Side-chain choices in a minibinder against a Bacillales MPN domain-containing protein

The surface covered on this target, an MPN domain-containing protein from Bacillales, consisted of several loops and a short helical stretch. A minibinder of 91 residues lay across it, making contact mainly through its strands.

Target sequence: MLHHCIVQLPYEACGLLSGKDWRATTLWTMDNVEKSPISFAMDTKQIEAVFGEMKKKGEELIGIYHSHPTAPPYPSHLDIAYAAYPDAAYIIVSLSGKSPEIGCFRIQNRQVTVWPWQTVIT

Starting binder sequence: MLENKVKEIVAALVDKLLPGEKGIKASIKQRGPNVTKYAFESKNKLMSVHALREPDGSYELVVKVYNYPKRKVREYQVLLSPEGNVSMREL

Here is the predicted structure of the unmutated complex.
Amino acid sequence: MLHHCIVQLPYEACGLLSGKDWRATTLWTMDNVEKSPISFAMDTKQIEAVFGEMKKKGEELIGIYHSHPTAPPYPSHLDIAYAAYPDAAYIIVSLSGKSPEIGCFRIQNRQVTVWPWQTVIT
Amino acid sequence: MLENKVKEIVAALVDKLLPGEKGIKASIKQRGPNVTKYAFESKNKLMSVHALREPDGSYELVVKVYNYPKRKVREYQVLLSPEGNVSMREL
């Protein structure tokens, strides 16, 4: 996860995490079709293909991650407005400081809550 | 349809938020049935506008302006009501 976020600079990186029992065991790096330092989007067909592969492995979606090259590890207004996975952990990797910082959140109905489970990430 | 009004607002945002920028490259892409992305890029700035159409026919425009030299982003919300009323605030 962190390596992918670093090598994609100056762009936002994004991807999916899958596993069982709220343990992320598989990382799916995704293309950011916006190729932007301030926004991301994933291709719908790529998402569907990855969900098919998750099902073949007997895994479920645990989290969605993206990076903030120049912003804090908290969802932007755009991130909140576009959130489409109310049951997934939203993981934000900030690269704006001296060292990477990670926030984990739940986003439902444009409401952000801190995710209390720190073991989702590998 | 308020779609033409959205385009007028986006043009006004370029004038307001990218004053004095030269050689602006523009693009428009559909990101879904209710989401249009506008992007405007110069040497120094990147402006992205995500226009989200709500079920009631209103629009929320989420605007980001990235300053390449300073590596800083500013974010704005523009609301367009079904009646055509416009408001803007910095986030």

One target loop presented Glu34, Ser36, Pro37, Ile38 and Ser39, and others supplied Thr70, Ser76 and Arg110. The helix contributed His77, Leu78, Ala81 and Tyr82. All structures and outcomes here were computed, and none was measured at the bench.

Mutant 1. His50→Lys replaced a histidine on binder strand 3 that hydrogen-bonded to target Glu34 and rested against Leu78. This variant was predicted to bind far less strongly than the start, which was kept. It could not be placed reliably on the target, so any reason is tentative, but a flexible cation may be a poor substitute for a compact polar ring.

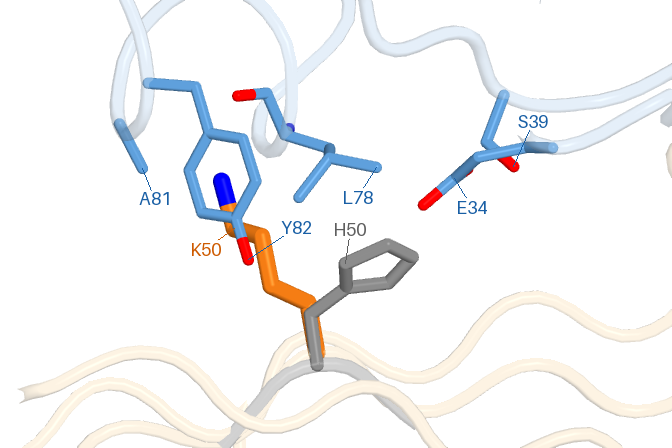
His50→Lys overlaid on the earlier pose, with the old side chain gray, the new one orange, and target Glu34, Leu78 and Tyr82 blue. Dashes in these pictures mark polar contacts in a single prediction; the text follows the consensus of the predictions, so the two can differ.

Mutant 2. Leu52→Val shortened a strand 3 side chain that only grazed target Ala81 and Arg110. Predicted affinity was severely compromised. No dependable binding arrangement emerged; perhaps valine lacked the reach to meet the target helix.

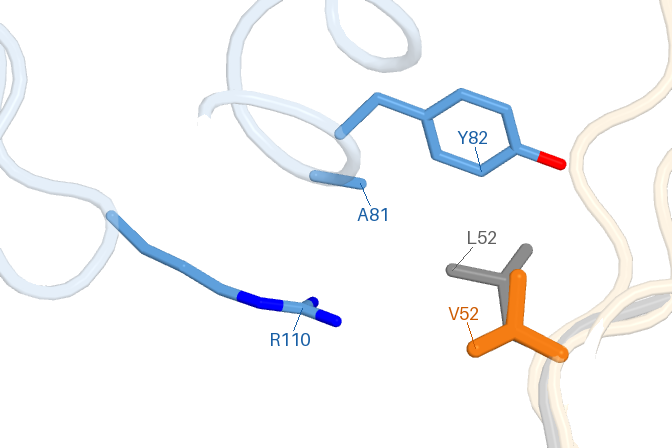
Leu52→Val overlaid on the earlier pose, near target Ala81, Tyr82 and Arg110.

Mutant 3. Glu54→Asn removed a strand 3 charge that paired with target Arg110. Computed affinity stayed about level, and the start was retained. Asparagine found no lasting contact, suggesting that this salt bridge added little, possibly because binder Glu60 also engaged that arginine.

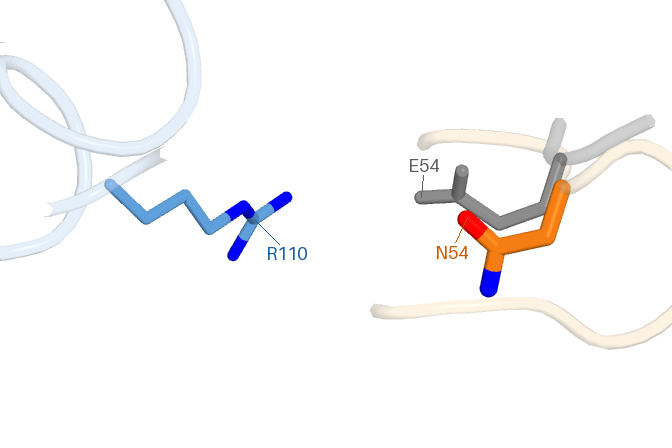
Glu54→Asn beside target Arg110.

Mutant 4. Ser48→Glu lengthened a strand 3 residue that just brushed target Ile38. The prediction was a large improvement, and this became the best design so far. Glutamate hydrogen-bonded to target Ser36 and Ser39 and lay against Ile38, while binder His50 gained a hydrogen bond to target Tyr82. The longer side chain probably brought a good acceptor to loop hydroxyls that serine could not reach.

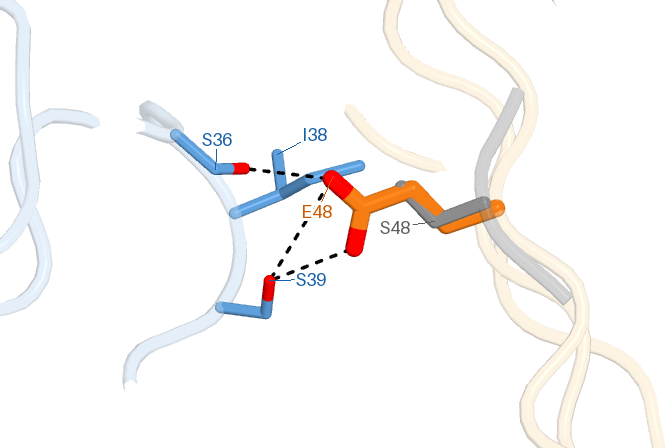
Ser48→Glu with target Ser36, Ile38 and Ser39.

Mutant 5. With Glu48 carried forward, Glu75→Ser changed a strand 5 residue that touched target His77 and hydrogen-bonded to the backbone of His77 and Leu78. Binding was expected to fall. Serine made no persistent contact, binder Lys64 lost its bond to target Ser76, and binder Tyr66 left target Thr70. The carboxylate had likely suited backbone NH groups exposed at the start of the helix.

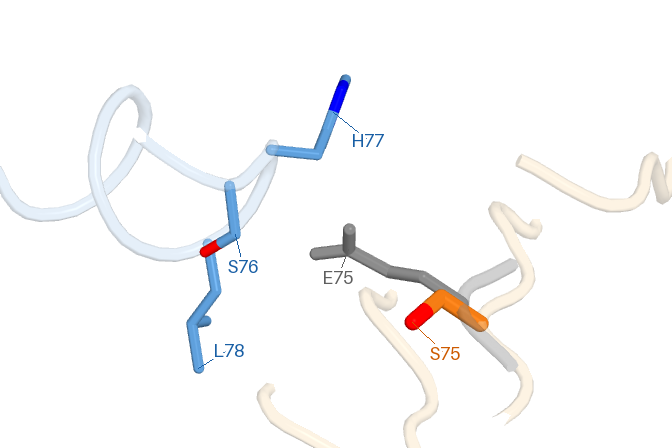
Glu75→Ser with target Ser76, His77 and Leu78.

Mutant 6. Lys64→Leu exchanged a strand 4 lysine that lay against target Ile38 and Leu78 and hydrogen-bonded to Ser76 and the Ile38 backbone. The variant was predicted to bind about as strongly, and was not adopted. Leucine kept only the packing with Ile38. Perhaps lysine's hydrogen bonds had barely repaid the cost of drawing its charge out of water.

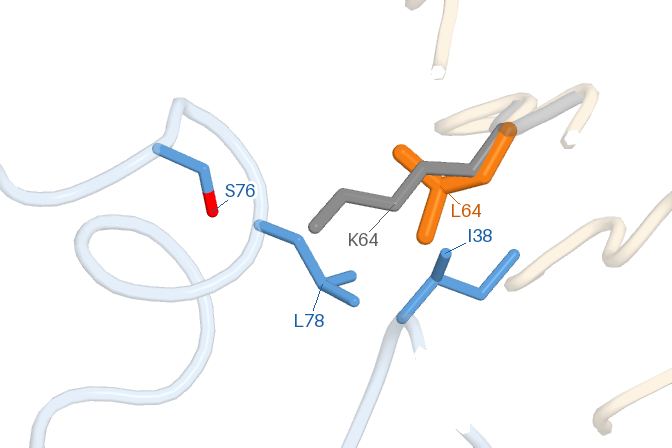
Lys64→Leu with target Ile38, Ser76 and Leu78.

Mutant 7. His50→Ile altered the binder histidine, which now touched target Leu78 and Tyr82 and hydrogen-bonded to the latter. Modelled affinity was badly impaired. The complex was too uncertain to interpret, though isoleucine offers neither a flat ring nor a hydrogen-bonding group, and either loss may have mattered.

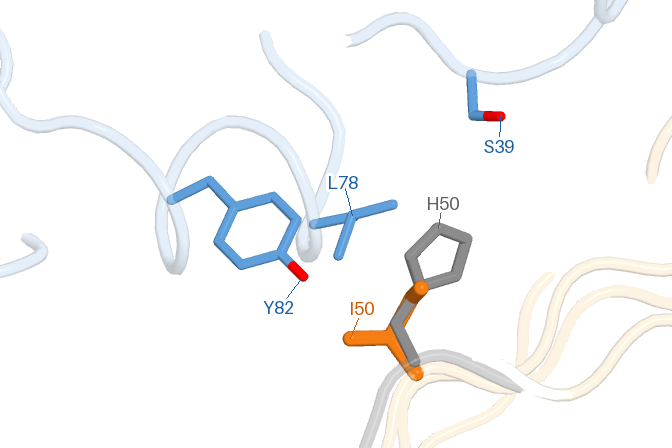
His50→Ile with target Ser39, Leu78 and Tyr82.

Mutant 8. Leu46→Tyr enlarged a strand 3 residue seated on target Pro37 and Ile38. Computed affinity went down. Tyrosine kept both contacts, but binder Glu48 came near the similarly charged target Glu34, and binder Lys64 lost its bond to target Ser76. The bulkier ring may have shifted the surrounding fit.

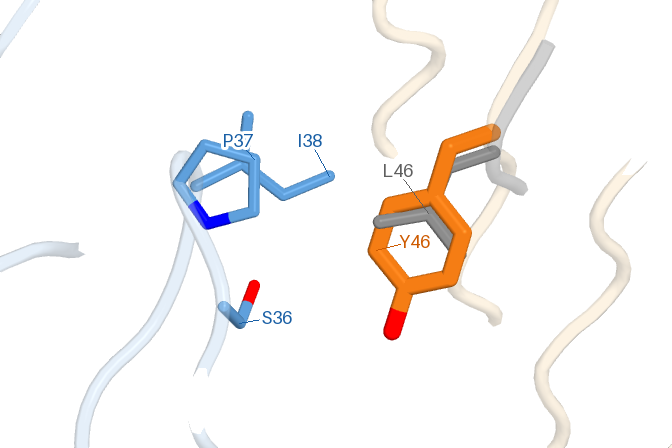
Leu46→Tyr with target Ser36, Pro37 and Ile38.

Mutant 9. Lys64→Ile replaced the binder lysine spanning target Ile38, Ser76 and Leu78. The predicted result was a large setback. Isoleucine still touched Ile38 and Leu78, but binder Val73 lost contact with target Ile38. Because leucine had been tolerated without the charge or hydrogen bonds, isoleucine's branching next to the backbone was the likelier cause.

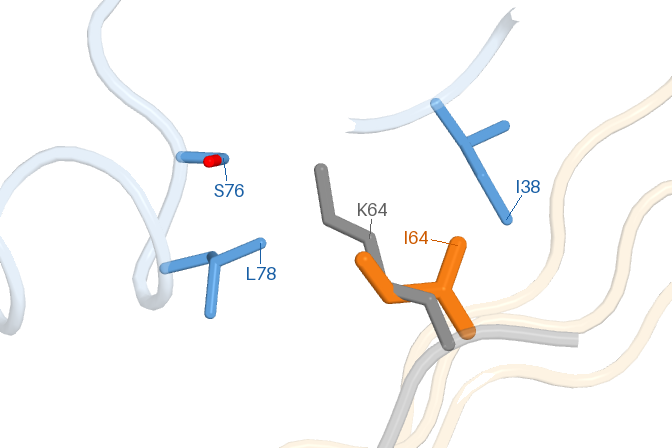
Lys64→Ile with target Ile38, Ser76 and Leu78.

Mutant 10. Arg71→Met removed the charge from a strand 5 residue leaning on target Thr70. Binding was expected to fall steeply. Methionine preserved that contact and added a backbone hydrogen bond with Thr70, so the contacts did not explain the loss.

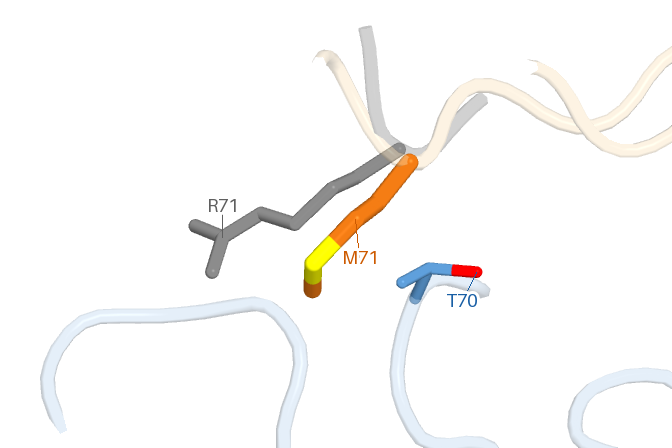
Arg71→Met beside target Thr70.

Mutant 11. Gln77→Arg changed a glutamine on binder strand 5 that scarcely reached target His77. The variant was predicted to bind less strongly. Arginine settled against that histidine, but its added charge or bulk may have cost more than the contact returned.

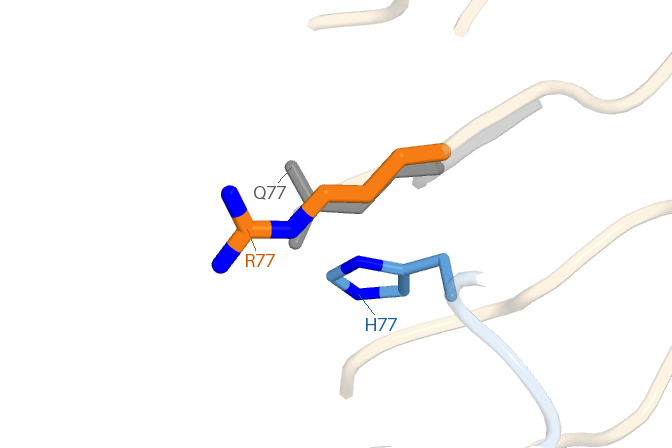
Binder Gln77→Arg beside target His77.

Mutant 12. Glu83→Asp shortened a binder loop residue with no consistent target partner. Predicted affinity was essentially unaltered, and the substitution was not kept. Aspartate had no partner either, as would suit a conservative change outside the interface.

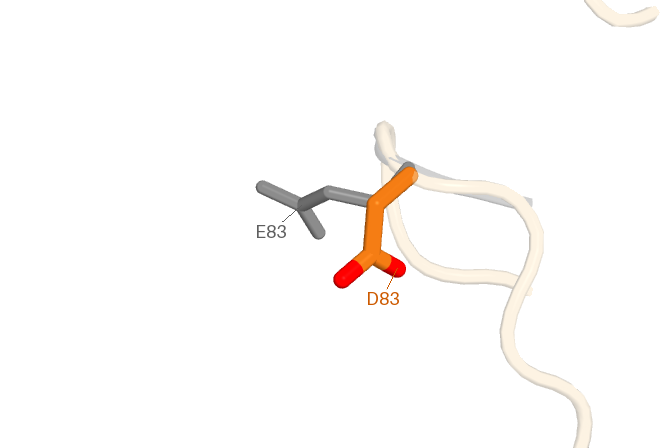
Glu83→Asp, with no target residue near enough to draw.

Mutant 13. Leu52→Phe replaced the strand 3 leucine, which by now rested on target Tyr82. Computed affinity went up, making this the best design so far, with Glu48 and Phe52 both carried forward. Phenylalanine covered target Leu78, Ala81 and Tyr82, although binder Glu48 drew close to target Glu34. Together with the valine result, this suggested that the helix face rewarded a larger hydrophobic side chain.

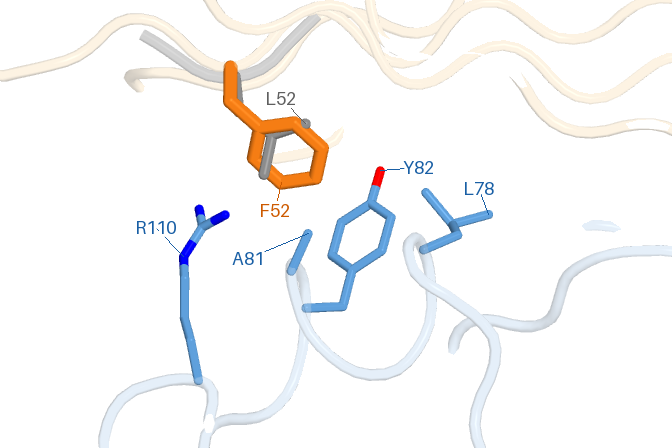
Leu52→Phe with target Leu78, Ala81, Tyr82 and Arg110.

Mutant 14. Arg31→Ile exchanged a strand 1 arginine that formed a salt bridge with target Glu34. The prediction amounted to a major setback. Isoleucine touched target Tyr82 instead, apparently poor compensation. Positive charge may have been especially useful with binder Glu48 so near the target glutamate.

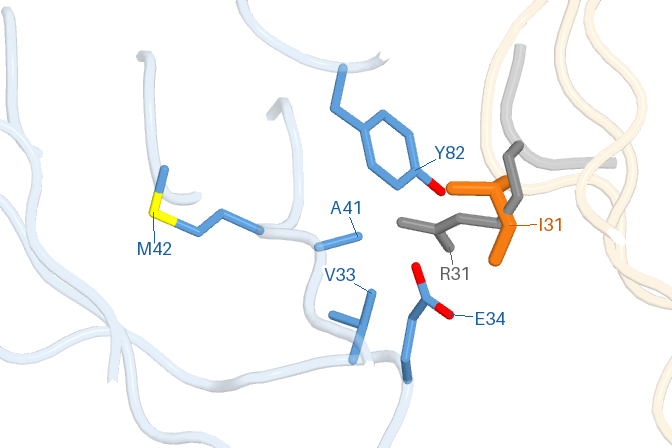
Arg31→Ile with target Val33, Glu34, Ala41 and Tyr82.

Mutant 15. Val73→Thr put a hydroxyl on a strand 5 residue lying against target Ile38. Binding was expected to hold, and valine was retained. Threonine only skimmed target Ile38 and Thr70, while binder Arg31 met target Ala41 and binder Glu48 was no longer close to target Glu34. The similar shapes of valine and threonine probably made the exchange tolerable.

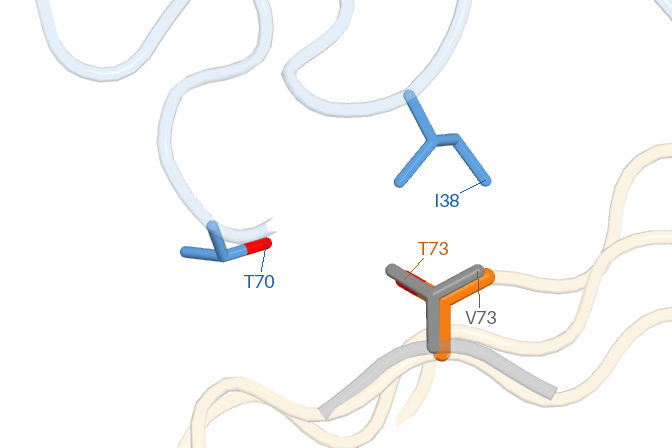
Val73→Thr with target Ile38 and Thr70.

Mutant 16. His50→Tyr enlarged the binder ring that touched target Leu78 and hydrogen-bonded to Tyr82. This variant was predicted to bind much less strongly. No trustworthy placement was obtained. Tyrosine can also form hydrogen bonds, so its greater length or different bonding geometry may have been at fault.

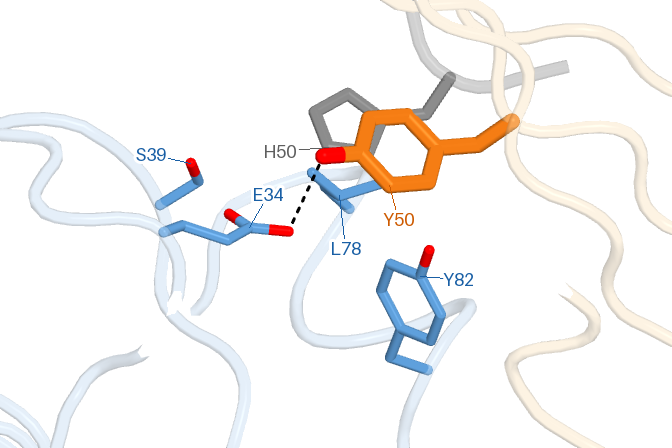
His50→Tyr with target Glu34, Ser39, Leu78 and Tyr82.

Mutant 17. His50→Phe substituted a nonpolar ring for the same histidine beside target Leu78 and Tyr82. Modelled affinity was heavily compromised. Phenylalanine touched target Ser39 and Leu78 but no longer Tyr82, and binder Lys64 lost its bond to target Ser76. With lysine, isoleucine and tyrosine also disfavored, the site appeared to need histidine's combination of compact shape and polarity.

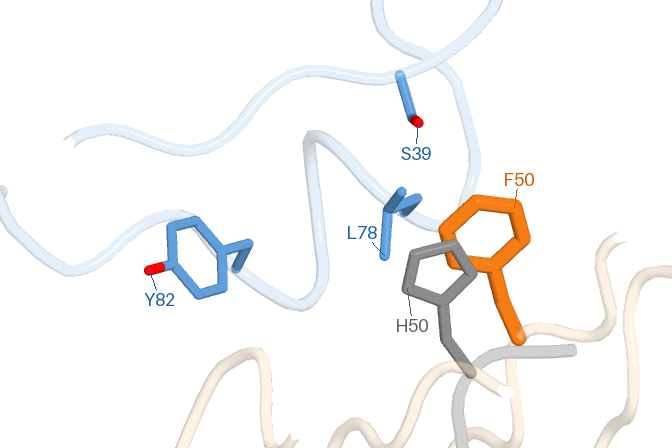
His50→Phe with target Ser39, Leu78 and Tyr82.

Mutant 18. Glu48→Asp shortened the binder glutamate that bonded to target Ser36 and Ser39, touched Ile38 and sat near Glu34. Computed affinity dropped sharply. Aspartate lost the hydrogen bonds and packing but stayed near Glu34, and binder Leu46 parted from target Pro37. One methylene less seemingly kept the repulsion while giving up the useful reach.

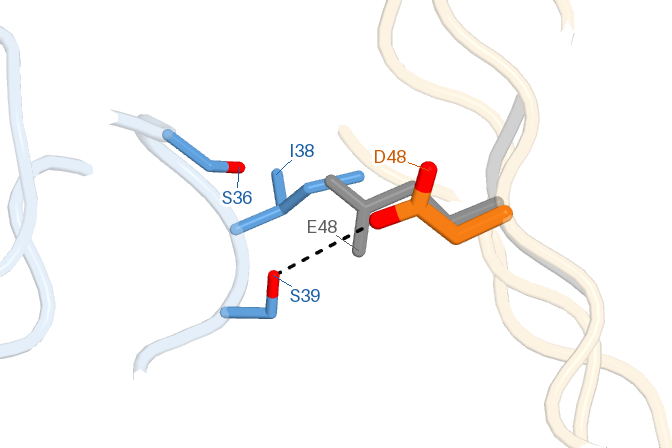
Glu48→Asp with target Ser36, Ile38 and Ser39.

The best design overall was mutant 13, carrying Ser48→Glu + Leu52→Phe. It was predicted to bind far better than the start, with a confidently modelled interface.

Final binder sequence: MLENKVKEIVAALVDKLLPGEKGIKASIKQRGPNVTKYAFESKNKLMEVHAFREPDGSYELVVKVYNYPKRKVREYQVLLSPEGNVSMREL

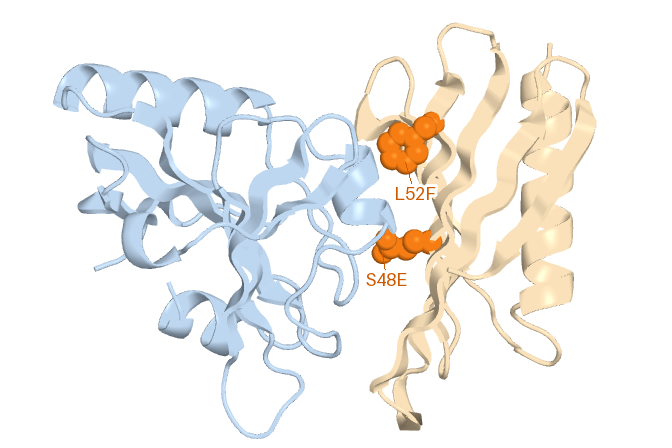
The final complex, with the target pale blue, the binder pale orange, and the Ser48→Glu + Leu52→Phe side chains as orange spheres.

Against this target, the predictions favored a binder built around strand 3: a glutamate at 48 long enough to reach target Ser36 and Ser39, a histidine at 50 bonded to target Tyr82, and a broad hydrophobic side chain at 52 on the helix. Leucine was preferred to tyrosine at 46, over target Pro37 and Ile38. Around these, they favored binder Arg31 opposite target Glu34, binder Glu75 at the helix backbone and, for unclear reasons, binder Arg71 beside target Thr70.

The binder tolerated asparagine at 54, leucine at 64, threonine at 73 and aspartate at 83. The predictions argued against replacing His50, shortening the side chains at 48, 52 or 75, trading Arg31 or Arg71 for a hydrophobic residue, and placing isoleucine at 64 or arginine at 77.